# Fitting an antibody to a tick BED-type domain

A phenylalanine sits beside a lysine on one helix of this site, offering an aromatic ring and a positive charge side by side. The target is a BED-type domain-containing protein from Ixodidae, possibly just one domain of it.

Target: MSKLRGYKESYLKFGFVNIGGKPQCVLCGEVLALSSMVPTKLTRHLRTKHPSYQDKDIEFFETKKRQLESQKLDNPNKVRSKLS

Starting antibody Fv: VH: DVQLQESGPSLVKPSQTLSLTCSVTGDSVSNGLWSWIRKFPGNRLEYMGYVFSRYVIFYNPSLKSRISITRDTSKNQYYLDLNSVTTEDTATYYCANEGLDYWGQGTLVTVSA VL: DIVLTQSPATLSVTPGNSVSLSCRASQSLDDNFHWYQQKSHESPRLLIKFISELESGIPSRFSGSGSGTDFTLSINSVETEDFGMYFCQQDRSEPWTFGGGTKLEIK

Here is the predicted structure of the unmutated complex.
């Protein structure tokens, strides 16, 4: 499996996972463009779409990541539903 | 409109800690990413780091863990501490918002014996 | 770190003429590339974001172009208020870096 240059596993601290080289928000399942795999664009997503979640630690986002992964196994289309 | 203003001493002695405050109005420091940048004599700009949350902070590796960026959301301020300064840390220091589209006026800090 | 190399270091121009400023990156930036202006005793001012998107309030005589590693700021019909320093900046890879600047001065 090839990895994109600048693979940013540490971006889970902003609430994102890497899916096919693109950032996916663990809170809402939205997949952003490859060019958005940078802190300023990821933090903008949190600020505008999820303002109440900006001061969460990484364990919170780990839990959301596991919830998102469970939804993909059951029904991949569910990852686009709203999460609270 | 977002406004940022740096404050702190203009003269610091070598080996001391440089400490600056950025006061923000028009937005909350709990929202988004808040930066420190400095400009050396000779017009070289250096991005120093940012604070996003209690858990998410970035520091330029060039500062060799001498840097600390913190915030106080109740005062709507964020701070720069740079330890063990030398004359090479003489620069104009700026605070800036997430997109670097709003900057403070800058404060010149001279490190001199 | 990604190195941004600006050229020329100084560009002398008569008001009314057009100029282009160059910035070259040590590796590809996608669209994570921006231009700033800094006049004497002022803070940097964002001119163009994401290669070619003009920031609100910036005159249309400014434009940006480029891709990959080669980027250009163009000023059509330079005005006296345009003299000062110009910096390119990347936010593709941490640490974020600035170019060394181009001084635009009156000929």
């Amino acid at each position: 499996m090839s990895k994109l240059r600048g693979y940013k596993e540490s971006y889970l601290k902003f609430g994102f996972v890497n899916i096919g080289g693109k950032p996916q928000c663990v809170l809402c399942g939205e997949v952003l463009a490859l060019s958005s795999m940078v802190p300023t664009k990821l933090t903008r997503h949190l600020r505008t779409k999820h303002p109440s979640y900006q001061d969460k630690d990484i364990e919170f986002f780990e839990t959301k990541k596991r919830q998102l992964e469970s939804q993909k196994l059951d029904n991949p289309n569910k990852v686009r539903s709203k999460l609270s | 409109d977002v406004q940022l203003q740096e404050s702190g001493p203009s003269l610091v002695k070598p080996s001391q800690t440089l400490s600056l405050t950025c006061s923000v109005t028009g937005d909350s420091v709990s929202n988004g990413l808040w930066s420190w940048i400095r400009k050396f004599p000779g017009n070289r700009l250096e991005y120093m780091g940012y604070v996003f949350s209690r858990y998410v902070i970035f520091y330029n590796p060039s500062l060799k863990s001498r840097i600390s960026i913190t915030r106080d959301t109740s005062k709507n301020q964020y701070y720069l501490d740079l330890n063990s300064v030398t004359t090479e840390d003489t620069a104009t220091y700026y605070c800036a918002n997430e997109g670097l589209d709003y900057w403070g006026q800058g404060t010149l800090v001279t490190v001199s014996a | 770190d990604i190195v941004l190399t600006q050229s020329p270091a100084t560009l002398s121009v008569t008001p009314g003429n057009s100029v282009s400023l160059s910035c070259r990156a040590s590796q590809s930036l996608d669209d994570n590339f921006h231009w700033y202006q800094q006049k004497s005793h002022e803070s940097p001012r964002l001119l163009i974001k994401f290669i070619s998107e003009l920031e609100s309030g910036i005159p249309s005589r400014f434009s940006g172009s480029g891709s990959g590693t080669d980027f250009t700021l163009s000023i059509n019909s330079v005005e006296t208020e345009d003299f000062g320093m110009y910096f390119c900046q990347q936010d593709r890879s941490e640490p974020w870096t600035f170019g060394g600047g181009t001084k635009l001065e009156i000929k």

Every structure and outcome here is a computed prediction, not a laboratory measurement. Binder residues are marked HC (heavy chain) or LC (light chain) and numbered sequentially along each chain. Unmarked residues, such as that pair, F14 and K13, belong to the target. Each trial modifies the best design so far and is compared with it.

## Trial 1

What do HC Y50I and LC D91F do to predicted binding? They impair it and are dropped. Originally, HC Y50 in CDR-H2 grazes F14 and P39, while LC D91 in CDR-L3 hydrogen-bonds to T40. Phenylalanine cannot make that bond, but the variant has no reliable placement, so the cause is uncertain.

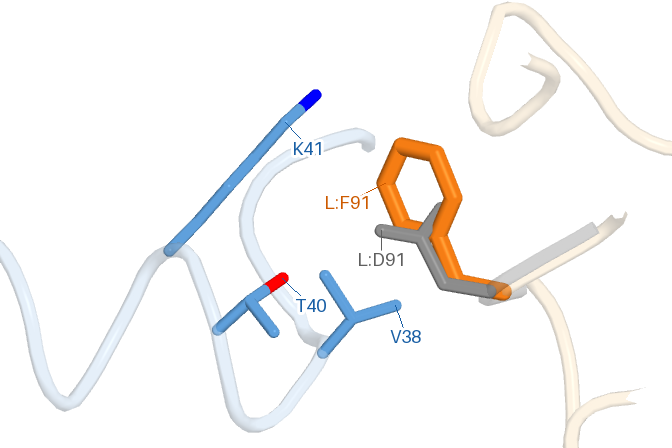
LC D91F, overlaid on the earlier pose near V38, T40 and K41, with the old side chain gray, the new orange and target residues blue. Here and below, any dashes link polar atoms that lie close in one sampled model; the text follows the consensus of the predictions, so the two can differ.

## Trial 2

Is predicted binding preserved with HC F58D? It is preserved and improved, and the mutation stays. Neither side chain at this CDR-H2 position touches the target consistently. HC Y55 gains contact with D55, but the contacts offer no clear explanation.

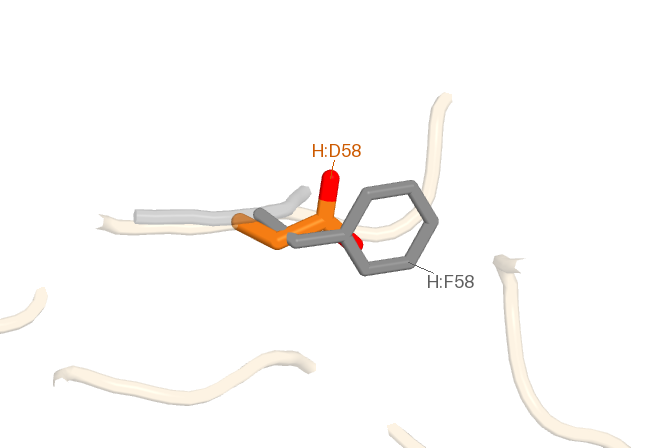
HC F58D, with no target residue close enough to draw.

## Trial 3

How do HC S30T and HC V56I alter recognition? Predicted recognition improves greatly, and both carry forward. HC T30 in CDR-H1 only brushes the target. HC I56 in CDR-H2 rests against K13 and F14 as valine did, perhaps filling the space better. Nearby, HC F52 trades F14 and L46 for R47, and HC S53 gains a hydrogen bond to Q54's backbone. Neither mutation can take sole credit.

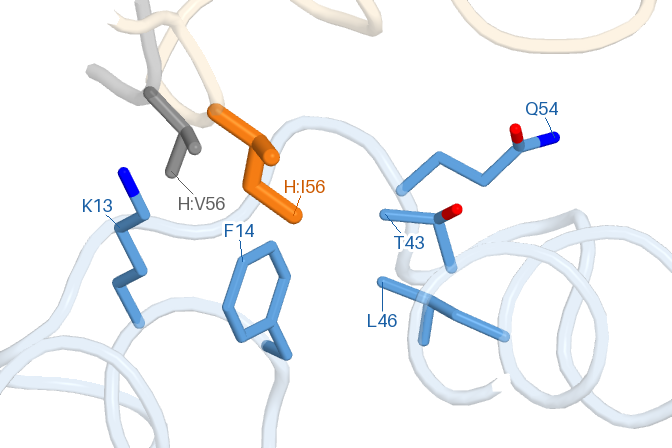
HC V56I beside K13, F14, T43, L46 and Q54.

## Trial 4

After HC Y55R and LC E94D, does predicted binding go down? Yes, sharply, and both are discarded. HC Y55 lies along the D55–K56–D57 loop, while LC E94 forms a salt bridge with K13 and touches P39. Arginine lacks the broad ring and aspartate has less reach, though the variant's pose is too uncertain to test either explanation.

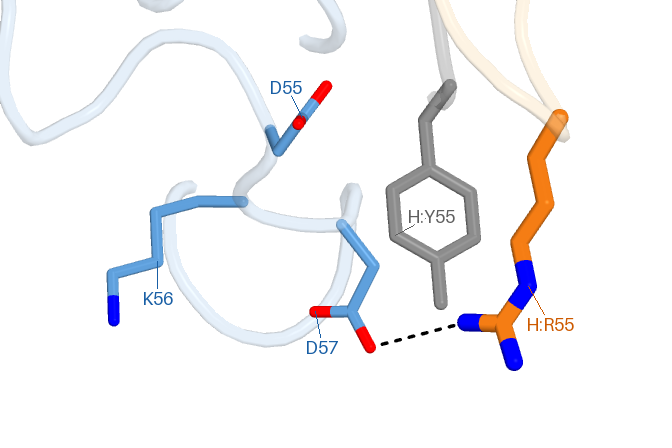
HC Y55R beside D55, K56 and D57.

## Trial 5

What does HC S53N do to predicted binding? It weakens it, so serine stays. Asparagine keeps the hydrogen bond to Q54's backbone and touches D55, but neighbouring HC R54 loses its hold on D55, and HC F52 leaves R47. The larger side chain may unsettle CDR-H2, despite new CDR-H1 hydrogen bonds to Q54.

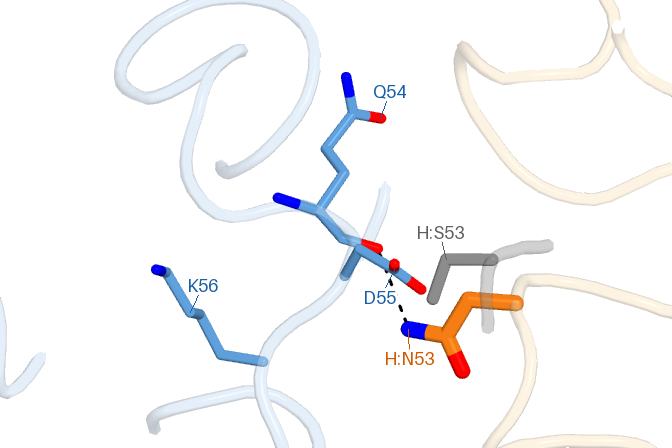
HC S53N beside Q54, D55 and K56.

## Trial 6

Does predicted binding survive HC L100M and LC D30Y? Yes, it improves, and both are kept. HC 100 in CDR-H3 has no consistent target contact either way. In CDR-L1, tyrosine reaches L4, which aspartate did not, and LC W96 gains P39. The added nonpolar contact plausibly helps, although methionine could contribute indirectly.

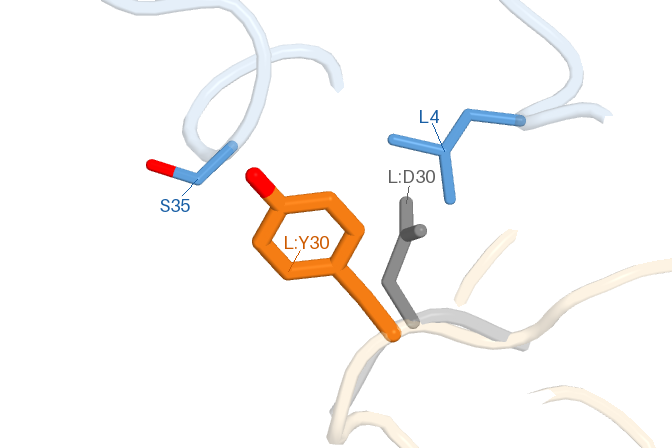
LC D30Y beside L4 and S35.

## Trial 7

How do HC F52T and HC S53W change recognition? Predicted recognition becomes much worse, and neither is kept. The HC F52 ring lies against T43, R47 and Q54, next to HC S53's hydrogen bond. Shrinking one residue while enlarging its neighbour may spoil this fit, but no dependable pose emerges.

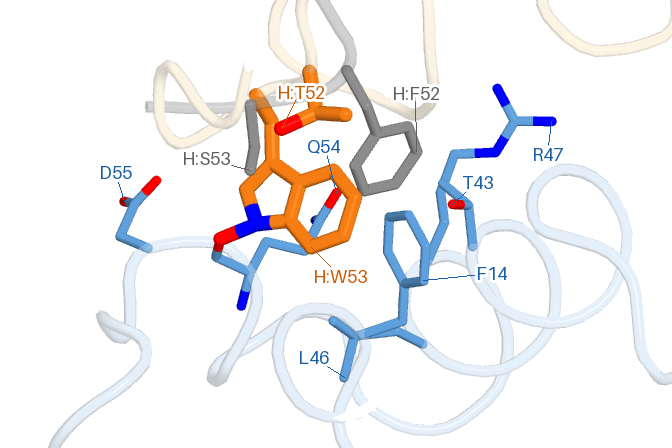
HC F52T and HC S53W among F14, T43, L46, R47, Q54 and D55.

## Trial 8

Does predicted binding fall with LC D91Y and LC R92T? Yes, so both are dropped. LC Y91 gains contact with T40. However, LC R92 hydrogen-bonds to the backbone of L34 and S35 and leans on V38, whereas the shorter threonine merely skims V38. The LC E94 bridge to K13 also disappears.

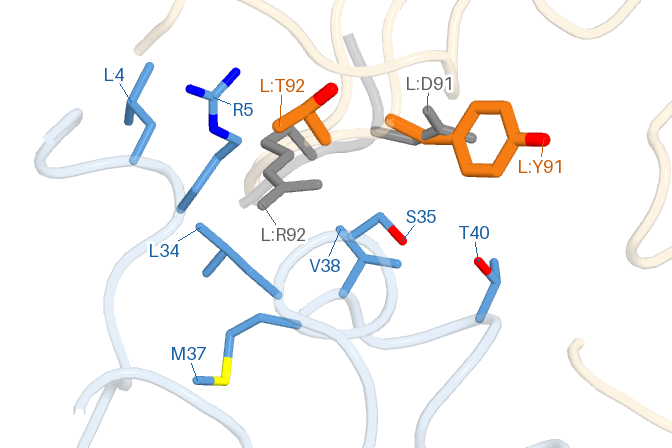
LC D91Y and LC R92T near L34, S35, V38 and T40.

## Trial 9

What do HC D58E and LC Y30L do to predicted binding? They impair it and are set aside. The longer HC E58 forms a salt bridge with K13 while LC E94 loses its own, suggesting a swap of partners with little gain. LC L30 touches S35 in place of L4.

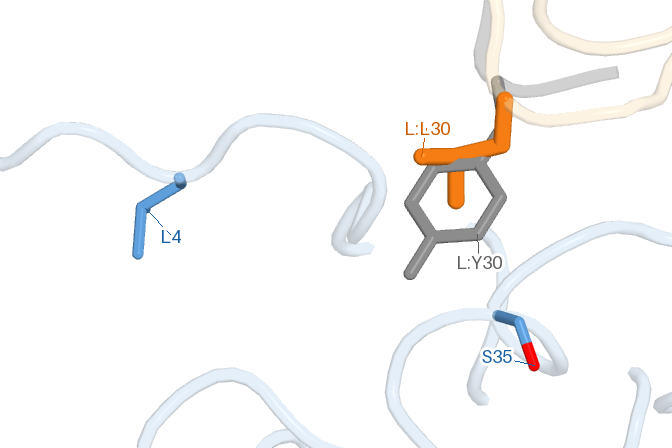
LC Y30L beside L4 and S35.

## Trial 10

Is predicted binding preserved with HC T30A and HC I56L? No, it is greatly reduced, and neither stays. HC 30 remains peripheral, and leucine still meets K13 and F14. Yet HC I57's backbone hydrogen bond to K13 vanishes, as do the LC E94 bridge and a contact between HC R54 and D55. Both mutations remove branching next to the backbone, which may help shape these loops.

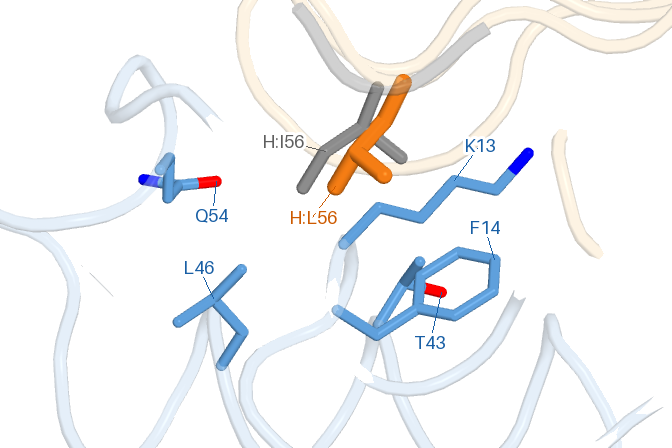
HC I56L beside K13, F14, T43, L46 and Q54.

## Trial 11

How do HC F52L and HC D58L affect recognition? Predicted recognition worsens markedly, and both are discarded. Leucine replaces the ring against T43, R47 and Q54, and also an acid near K13. The variant cannot be placed reliably, so either change could be responsible.

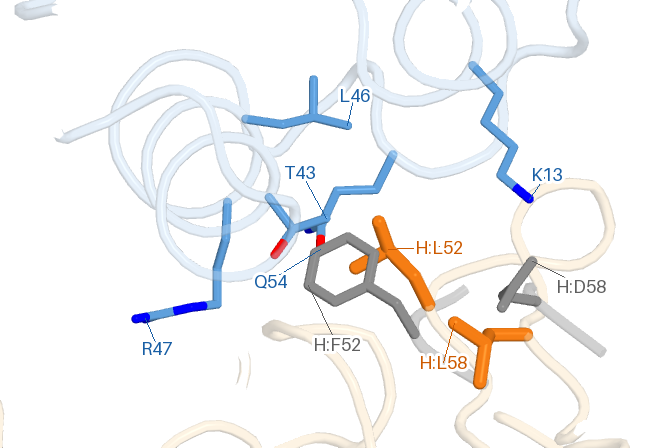
HC F52L and HC D58L near K13, T43, L46, R47 and Q54.

## Trial 12

After LC Y30M and LC P95D, does predicted binding drop? No, it stays about level, and the best design so far stands. LC M30 meets L34 and S35 instead of L4, while LC 95 stays out of regular contact. LC E94 exchanges K13 and P39 for a hydrogen bond to S10, so its salt bridge appears replaceable here.

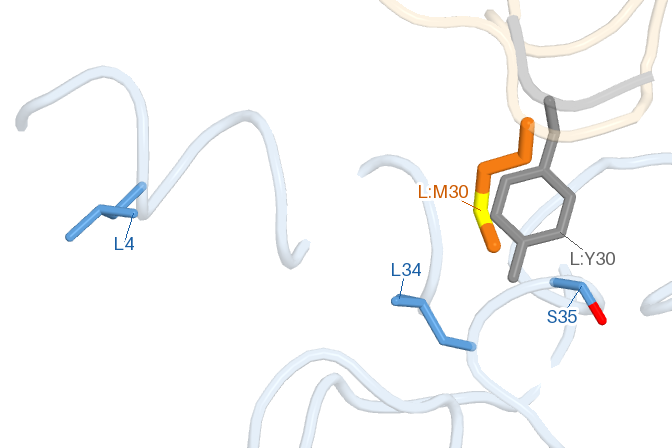
LC Y30M beside L4, L34 and S35.

## Trial 13

What do HC G32I and LC S28W do to predicted binding? They impair it severely and are dropped. HC 32 grazes R47 either way, and tryptophan loses serine's faint touch on L4. The contacts hardly explain this, but replacing flexible glycine may strain CDR-H1.

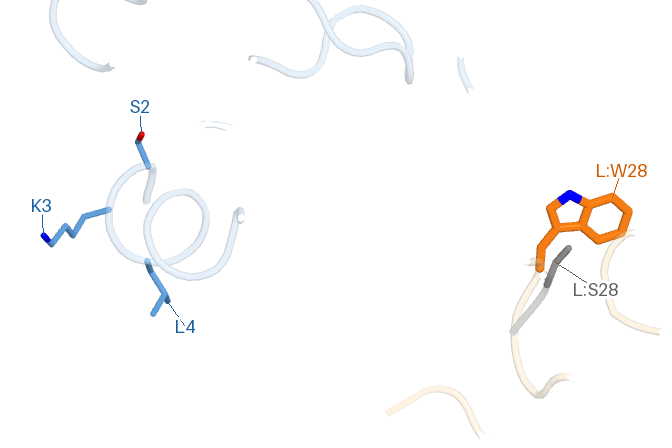
LC S28W near S2, K3 and L4.

## Trial 14

Is predicted binding maintained with HC E98T? No, it falls steeply, so glutamate stays. This CDR-H3 residue rests against T40 and forms a salt bridge with R44. Short, neutral threonine only brushes T40 and T43, and contacts with K13 and D55 are lost elsewhere. Charge and reach probably both matter.

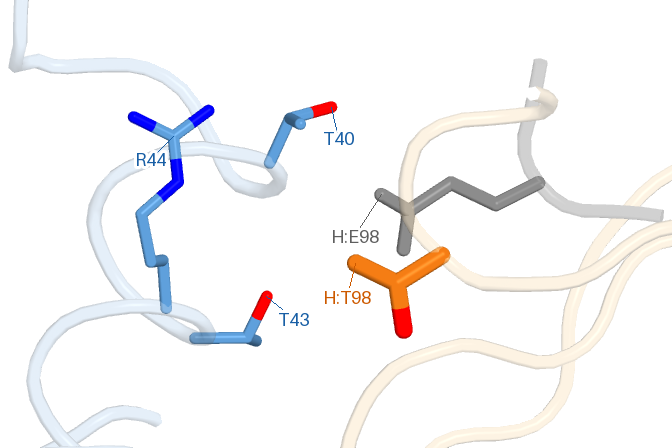
HC E98T beside T40, T43 and R44.

## Trial 15

How do LC S93W and LC W96Q alter recognition? Predicted recognition worsens, and neither is kept. LC 93 trades a hydrogen bond to K8 for contact with R5 and G6, while glutamine loses LC W96's grip on P39 and T40. LC E94 switches from K13 to K8. The new ring apparently cannot make up for the losses.

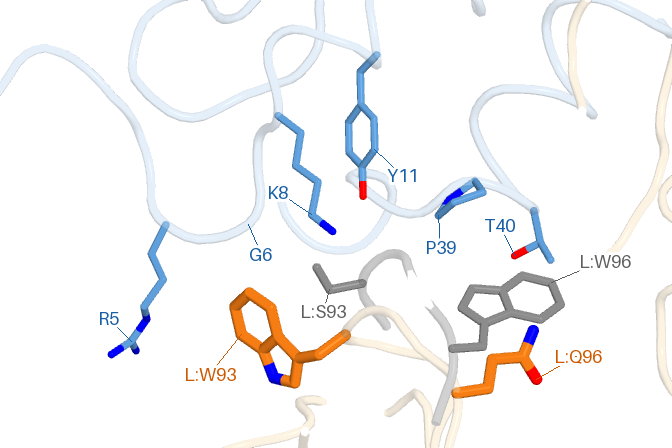
LC S93W and LC W96Q among R5, G6, K8, Y11, P39 and T40.

## What this target wants

The best design overall comes from trial 6 and carries HC S30T, HC V56I, HC F58D, HC L100M and LC D30Y. Its predicted binding is far better than the starting design's, with moderate confidence in the interface.

Final design: VH: DVQLQESGPSLVKPSQTLSLTCSVTGDSVTNGLWSWIRKFPGNRLEYMGYVFSRYIIDYNPSLKSRISITRDTSKNQYYLDLNSVTTEDTATYYCANEGMDYWGQGTLVTVSA VL: DIVLTQSPATLSVTPGNSVSLSCRASQSLYDNFHWYQQKSHESPRLLIKFISELESGIPSRFSGSGSGTDFTLSINSVETEDFGMYFCQQDRSEPWTFGGGTKLEIK

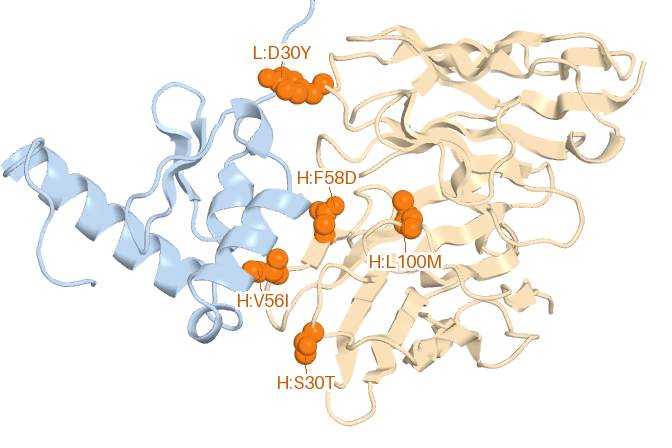
The final complex, with the target pale blue, the binder pale orange and changed side chains as orange spheres.

The predictions favor a long acid at HC 98 facing R44 and a small hydrogen-bonding residue at HC 53 beside Q54, both supported by single mutations. Aspartate also beats phenylalanine at HC 58.

Paired mutations suggest, less firmly, keeping rings at HC 52 against T43, R47 and Q54, at HC 55 along D55–D57, and at LC 96 over P39 and T40. They also favor isoleucine at HC 56 against K13 and F14 with threonine at HC 30, arginine at LC 92 reaching the L34–S35 backbone, and glutamate at LC 94 near K13. LC 30 seems more tolerant, taking tyrosine or methionine.

The predictions argue against shortening the charged contacts, removing the central rings, or adding bulk at HC 53 and possibly HC 32. A new contact is no sure gain when an established one disappears with it.